Engineer: The target is a DUF1330 domain-containing protein from Pseudomonadota, possibly just one domain of it.

Target sequence: MSQHKPAYLVASIELPQGHASLADYAQAAMPIFKAHGAEVLVAGTSDQSVEVLEGNWLGSDAKLSLVKFPSMQHLKTCLNSDEYLTIKHLRTDIVDSNFSVAID

Starting minibinder, 79 residues: SYLVDDDDAKYRSRRYIRGGRPAARAEFIGLRSAGIRRFRLELYEDAADNLVLTMRRETRRGAVTFKVRVPPSQRKRDQ

This is the structural model for those sequences.
Amino acid sequence: MSQHKPAYLVASIELPQGHASLADYAQAAMPIFKAHGAEVLVAGTSDQSVEVLEGNWLGSDAKLSLVKFPSMQHLKTCLNSDEYLTIKHLRTDIVDSNFSVAID
Amino acid sequence: SYLVDDDDAKYRSRRYIRGGRPAARAEFIGLRSAGIRRFRLELYEDAADNLVLTMRRETRRGAVTFKVRVPPSQRKRDQ
């Protein structure tokens, strides 16, 4: 009965070398997130649905990814799953300063 | 709340009500391996069910801050 509020995975990433470096991660991770009930609300560089209220979104070095999970439990289960852990290196090998926050 | 991929960060989080809706705030300190001193995040839903996200990332060189509004779960029915 306790936990039916959504949880959000928020990532702000500076790409060290260019724009192709996270494409393989995104392609591998998206179906895994969706299989765990996630909905991608902001997909980084291509998402035009975001309204910038403060700061310079399009000119910022810090890209945003925002993923909504049905609960923190869904989020944690996804990130600890064998399928995610198998492909996690596609992100961690490229981005040393990746800051992903799980918040509910 | 927690920081993915960093077990050493200290964090503080708070849930609260904003405009009759749930909101959350989190702050992480001590992300030294990435040169980040503080990472602050706030999420809430506005009256139109948009998600409003504020992020502040503080490094030795300064802070990067932005605030964005994201529409609710957009289905691509239009496409």
């Amino acid at each position: 009965m306790s936990q039916h509020k959504p949880a959000y995975l928020v990532a702000s990433i500076e790409l060290p070398q260019g724009h192709a470096s996270l494409a393989d991660y995104a392609q591998a991770a998206m179906p895994i997130f969706k299989a765990h009930g996630a909905e991608v609300l902001v997909a980084g560089t291509s998402d035009q649905s975001v309204e910038v209220l403060e700061g310079n979104w399009l000119g910022s070095d810090a890209k945003l990814s925002l993923v909504k999970f049905p609960s923190m439990q869904h989020l944690k289960t996804c990130l600890n799953s064998d399928e995610y852990l198998t492909i996690k290196h596609l992100r961690t090998d490229i981005v040393d300063s990746n800051f992903s926050v799980a918040i509910d | 709340s927690y920081l993915v991929d960093d077990d050493d960060a200290k964090y503080r989080s708070r849930r609260y009500i904003r405009g009759g809706r749930p909101a959350a705030r989190a702050e992480f300190i001590g992300l030294r391996s990435a040169g980040i001193r503080r990472f602050r995040l706030e999420l809430y839903e506005d009256a139109a069910d948009n998600l409003v996200l504020t992020m502040r990332r503080e490094t030795r060189r300064g802070a990067v801050t932005f605030k964005v509004r994201v529409p609710p779960s957009q289905r691509k029915r239009d496409q």

How does this design sit?

Analyst: All structures and binding effects here are predictions, not measurements. The binder lays its strands against the target's sheet, with binder F28, F39 and L41 covering a hydrophobic patch at target F99, V101 and I103. Its fifth strand forms backbone hydrogen bonds with target E51, L53 and E54, while its N-terminal loop pairs with target S100 and A102. Each round is compared with the parent, the best design so far.

Engineer: What does T65N do in the fifth strand?

Analyst: Predicted binding is about the same, so the parent stays. Threonine only grazes target G55, and asparagine merely brushes E54, G55 and N56. Neither polar side chain seems to contribute much in this pose.

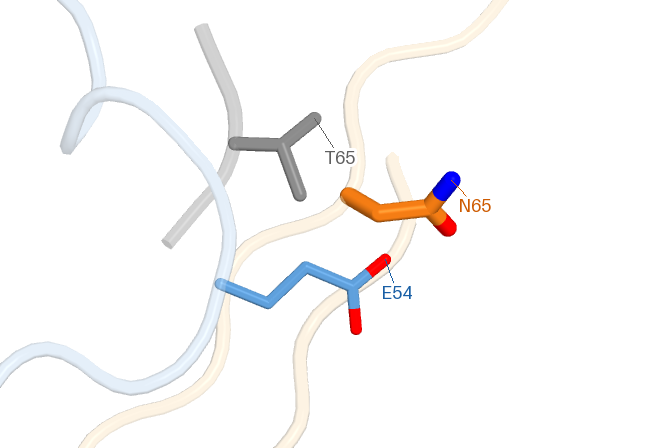
T65N near target E54, with the old side chain gray, the new one orange and target residues blue. In every panel, a dashed line is a polar contact in that particular model; a bond that most other predictions lack is treated as absent in the text.

Engineer: How about two loop mutations, L31F and S73K?

Analyst: Their combined predicted effect is neutral, and neither is kept. Phenylalanine rests on target F99 just as leucine does. Serine's hydrogen bond to target E39 disappears, and lysine finds no lasting partner.

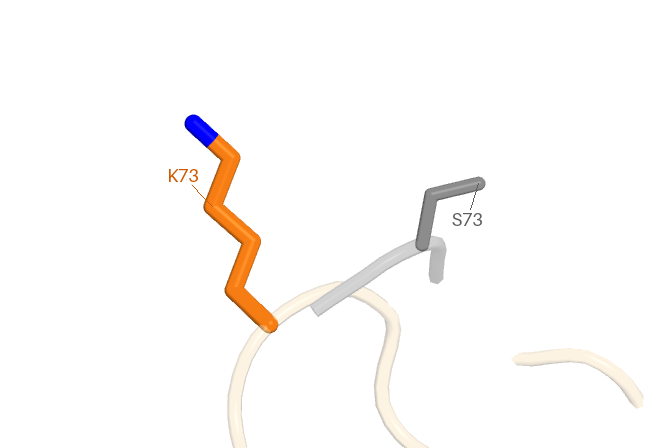
S73K, with the old binder overlaid on the new pose and no target residue close enough to draw.

Engineer: And K67R, back in the fifth strand?

Analyst: The modelled interaction holds level, so lysine stays. Both residues lie against target L53 and E54 and bond to their backbone. Arginine adds a salt bridge to E54 without evident benefit, suggesting that the backbone pairing matters more.

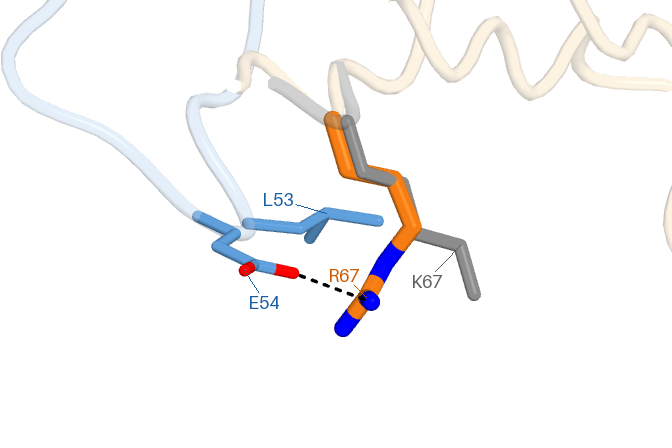
K67R beside target L53 and E54.

Engineer: What happens with L51D in the fourth strand?

Analyst: It brings a large predicted loss and is dropped. Leucine sits against target Y8, whereas the aspartate variant cannot be placed reliably, leaving its contacts unknown. A charge may be costly in these hydrophobic surroundings, or aspartate may destabilize the strand.

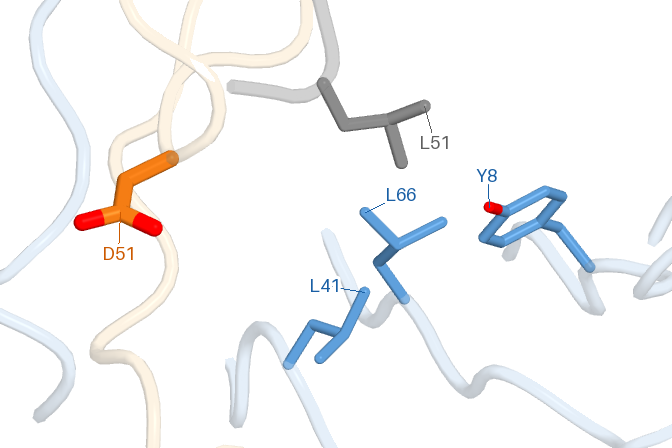
L51D overlaid on the earlier design's pose, with target Y8, L41 and L66.

Engineer: Further along that strand, what about R57K?

Analyst: Predicted binding hardly moves, and the parent stands. Arginine forms a salt bridge with target E14, while lysine leans on target W57 instead. One contact may compensate for the other.

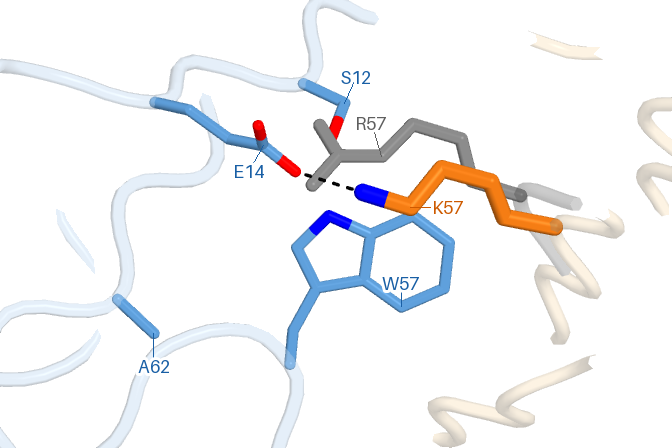
R57K among target S12, E14, W57 and A62.

Engineer: How does the same strand respond to L53P?

Analyst: The variant is a comparable predicted binder and is not carried forward. Leucine's contact with target L64 gives way to a glancing one between proline and target L66. Proline usually disrupts strands, and the contacts don't explain why it is tolerated.

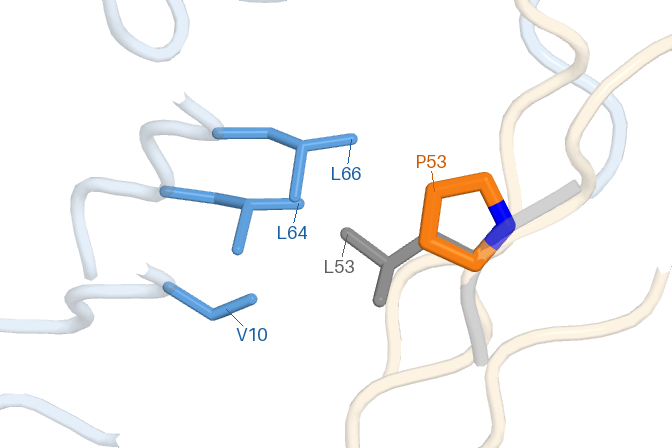
L53P with target V10, L64 and L66.

Engineer: What comes of A24I in the second strand?

Analyst: The modelled interaction gets stronger, making this the new parent. Alanine touches target I103, while isoleucine reaches Y8 and D104. Binder A26 and F28 now meet target I103, although binder L43 and L51 lose contacts. The larger, strand-friendly side chain probably fills this edge of the interface better.

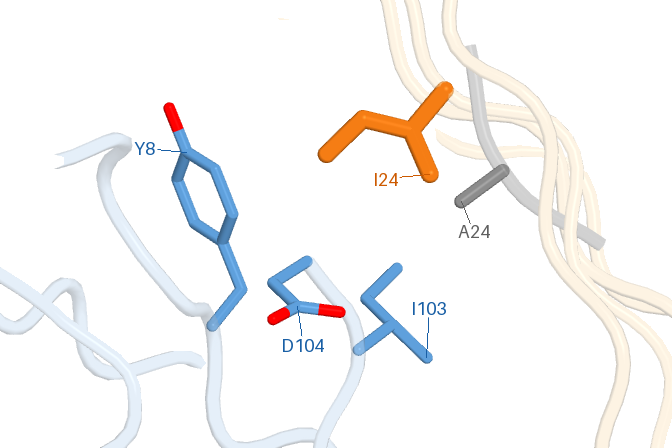
A24I beside target Y8, I103 and D104.

Engineer: On that parent, what does R15Y do in the first strand?

Analyst: It is predicted to diminish binding, so arginine stays. Arginine lies along target K5 and hydrogen-bonds to the backbone of target D104, while tyrosine makes no stable contact. Arginine's reach and hydrogen bonding seem to outweigh the nearby like charge.

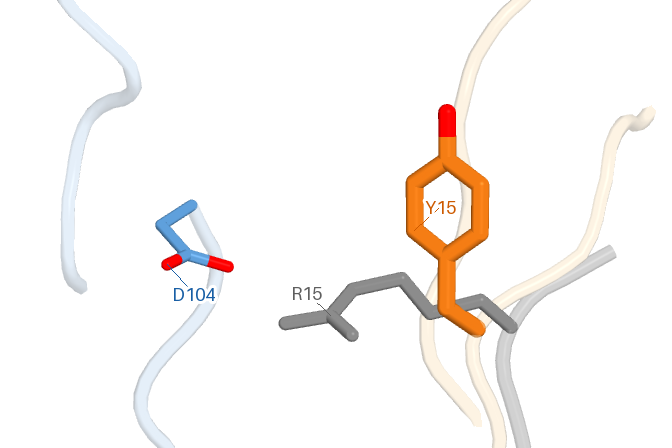
R15Y and target D104, with the old binder overlaid on the new pose.

Engineer: And I24Q, returning to position 24?

Analyst: That gives a poorer predicted binder, and isoleucine remains. Glutamine touches target I103 and D104 but misses Y8. Alanine misses it too, which suggests that hydrophobic contact with that ring underlies isoleucine's advantage.

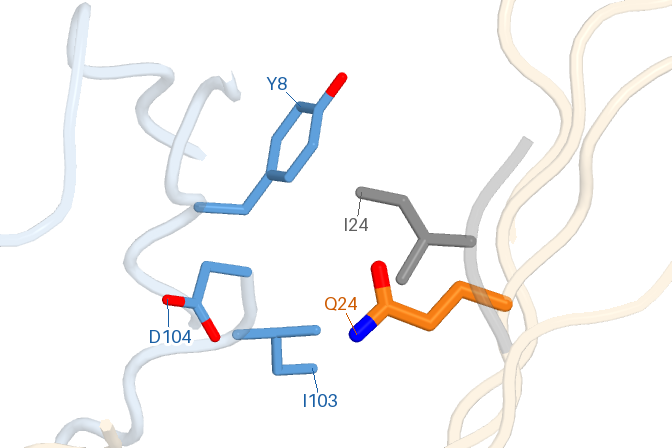
I24Q with target Y8, I103 and D104.

Engineer: What about V4I in the N-terminal loop?

Analyst: There is no appreciable predicted change, so it is set aside. Valine contacts target S100 and V101. Isoleucine touches L9, L79 and S100 and makes a backbone hydrogen bond to S100, but the extra bulk apparently buys little.

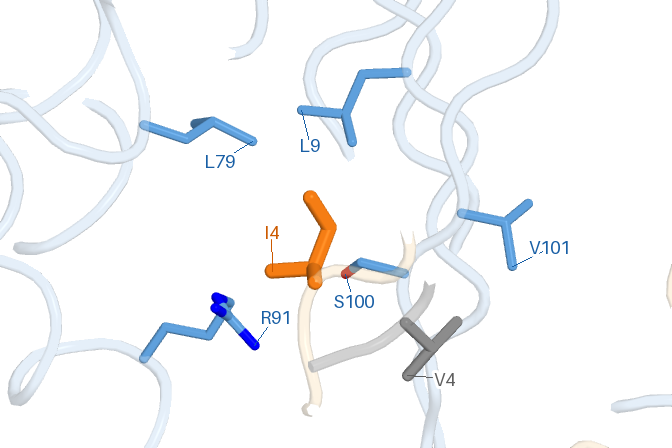
V4I among target L9, L79, R91, S100 and V101.

Engineer: How does A26R fare in the second strand?

Analyst: The modelled interaction gets far weaker, and alanine is retained. Alanine fits against target I103. Arginine instead forms a salt bridge with target D104, while binder I24 loses target Y8 and binder F28 loses target I103. A long, charged side chain probably disturbs this closely packed patch.

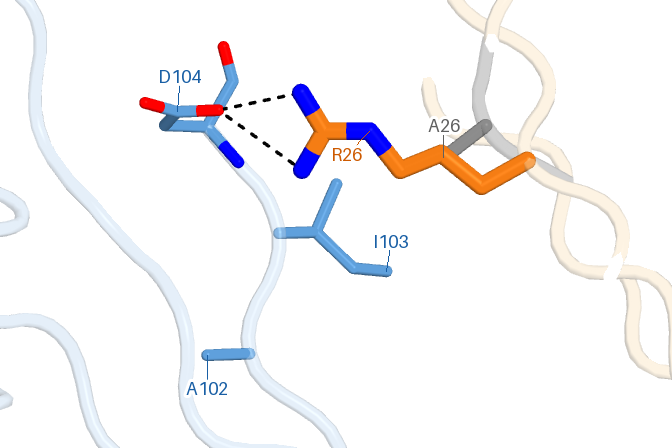
A26R beside target A102, I103 and D104.

Engineer: What if V4D in the loop comes with F39L in the third strand?

Analyst: The pair yields a predicted gain, and both enter the parent. Aspartate trades valine's contacts with target S100 and V101 for a salt bridge to R91. Leucine keeps phenylalanine's contacts with target F99 and V101 but gives up W57. Charge pairing may help, but the pose also shifts, and neither mutation can be credited alone.

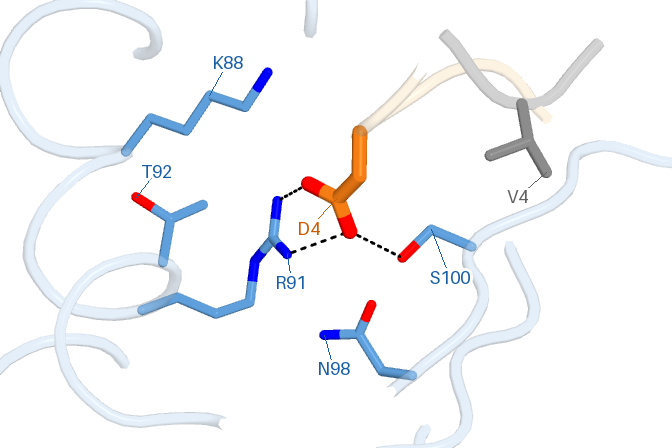
V4D near target K88, R91 and S100, with the old binder overlaid on the new pose.

Engineer: What does F28E do in the second strand?

Analyst: The predicted effect is negative, so phenylalanine stays. Its ring covers target V101 and I103, whereas glutamate holds no steady contact, plausibly because a carboxylate suits that nonpolar surface poorly. The pose shifts, and binder Y11 and R15 lose their hydrogen bonds to target D104.

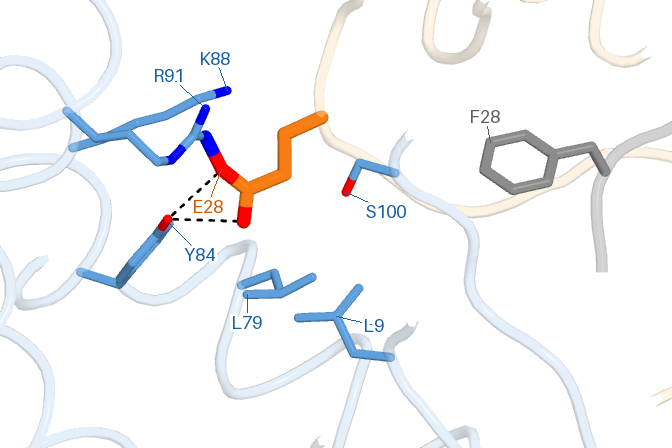
F28E with target L9, L79, Y84, K88, R91 and S100, the old binder overlaid on the new pose.

Engineer: And F66V in the fifth strand?

Analyst: It is predicted to boost binding and joins the parent. Phenylalanine contacts target V50, W57 and L64; valine keeps the first two and exchanges L64 for V52. A compact, beta-branched residue may fit the paired strands better. Elsewhere, binder D4 gains a salt bridge to target K88, so the benefit may not be wholly local.

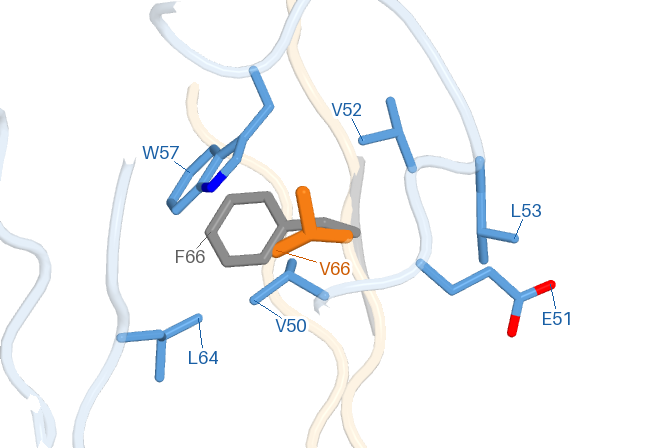
F66V among target V50, V52, W57 and L64.

Engineer: How about S1M at the N-terminus with S13Y in the first strand?

Analyst: Predicted binding stays much the same, and neither is adopted. Methionine preserves serine's backbone bond to target A102 and adds contact with K76. Tyrosine hydrogen-bonds to target D104, which serine only skims. Losses elsewhere, including binder D4's bridge to target K88, may offset these additions.

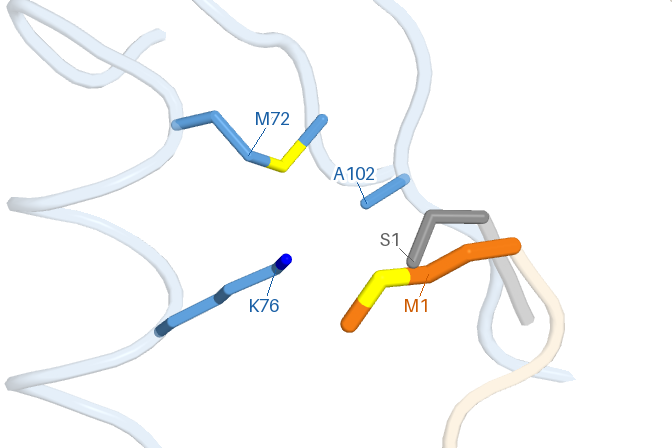
S1M beside target M72, K76 and A102.

Engineer: What about a round pairing Y2D in the loop with F28Y in the second strand?

Analyst: The modelled interaction is about as strong, so the parent is unchanged. Binder position 2 leaves target F99, S100 and V101 for a hydrogen bond to Y84 and salt bridges to K88 and R91. Binder D4 loses those same bridges, so one aspartate seems simply to replace the other. Tyrosine at 28 keeps target V101 and trades I103 for a hydrogen bond to the A102 backbone.

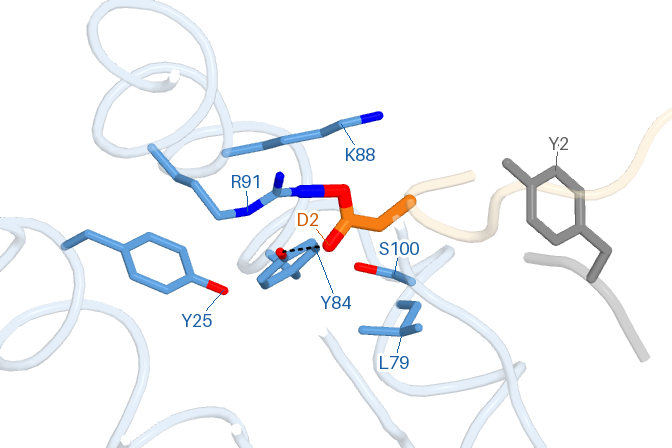
Y2D near target Y84, K88 and R91, with the old binder overlaid on the new pose.

Engineer: Which design ranks highest overall?

Analyst: The one carrying V4D, A24I, F39L and F66V. It is a far better predicted binder than the start, with a confidently modelled interface.

Its sequence: SYLDDDDDAKYRSRRYIRGGRPAIRAEFIGLRSAGIRRLRLELYEDAADNLVLTMRRETRRGAVTVKVRVPPSQRKRDQ

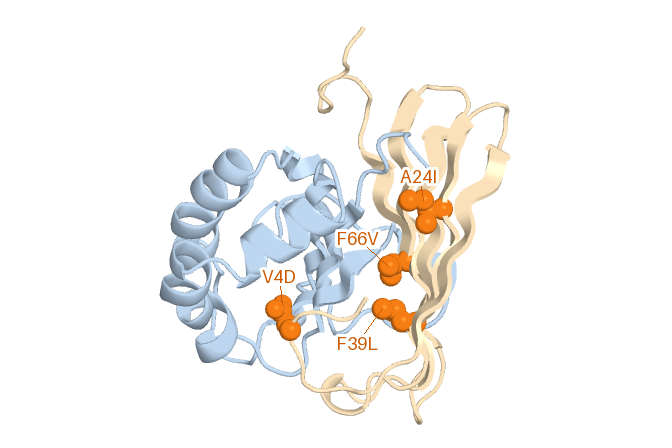
The whole final complex, with the target pale blue, the binder pale orange and side chains that differ from the start as orange spheres.

Engineer: So what does this target want from a binder?

Analyst: The predictions favor hydrophobic cover over target Y8, F99, V101 and I103, supplied by binder isoleucine at 24, small alanine at 26, an aromatic ring at 28 and leucines at 39 and 41. They also favor compact valine at binder 66 against target V50, V52 and W57. Backbone pairing with target E51, L53 and E54 persists, now through binder T65 and K67.

Around that core, the favored design has arginine at binder 15 reaching the target D104 backbone, and aspartate at binder 4 facing target K88 and R91, though that aspartate's benefit appears only alongside F39L.

The predictions argue against aspartate at binder 51 and arginine at 26 most strongly, then glutamate at 28, glutamine at 24 and tyrosine at 15. An added salt bridge or hydrogen bond does not reliably improve predicted binding, especially when it costs hydrophobic packing.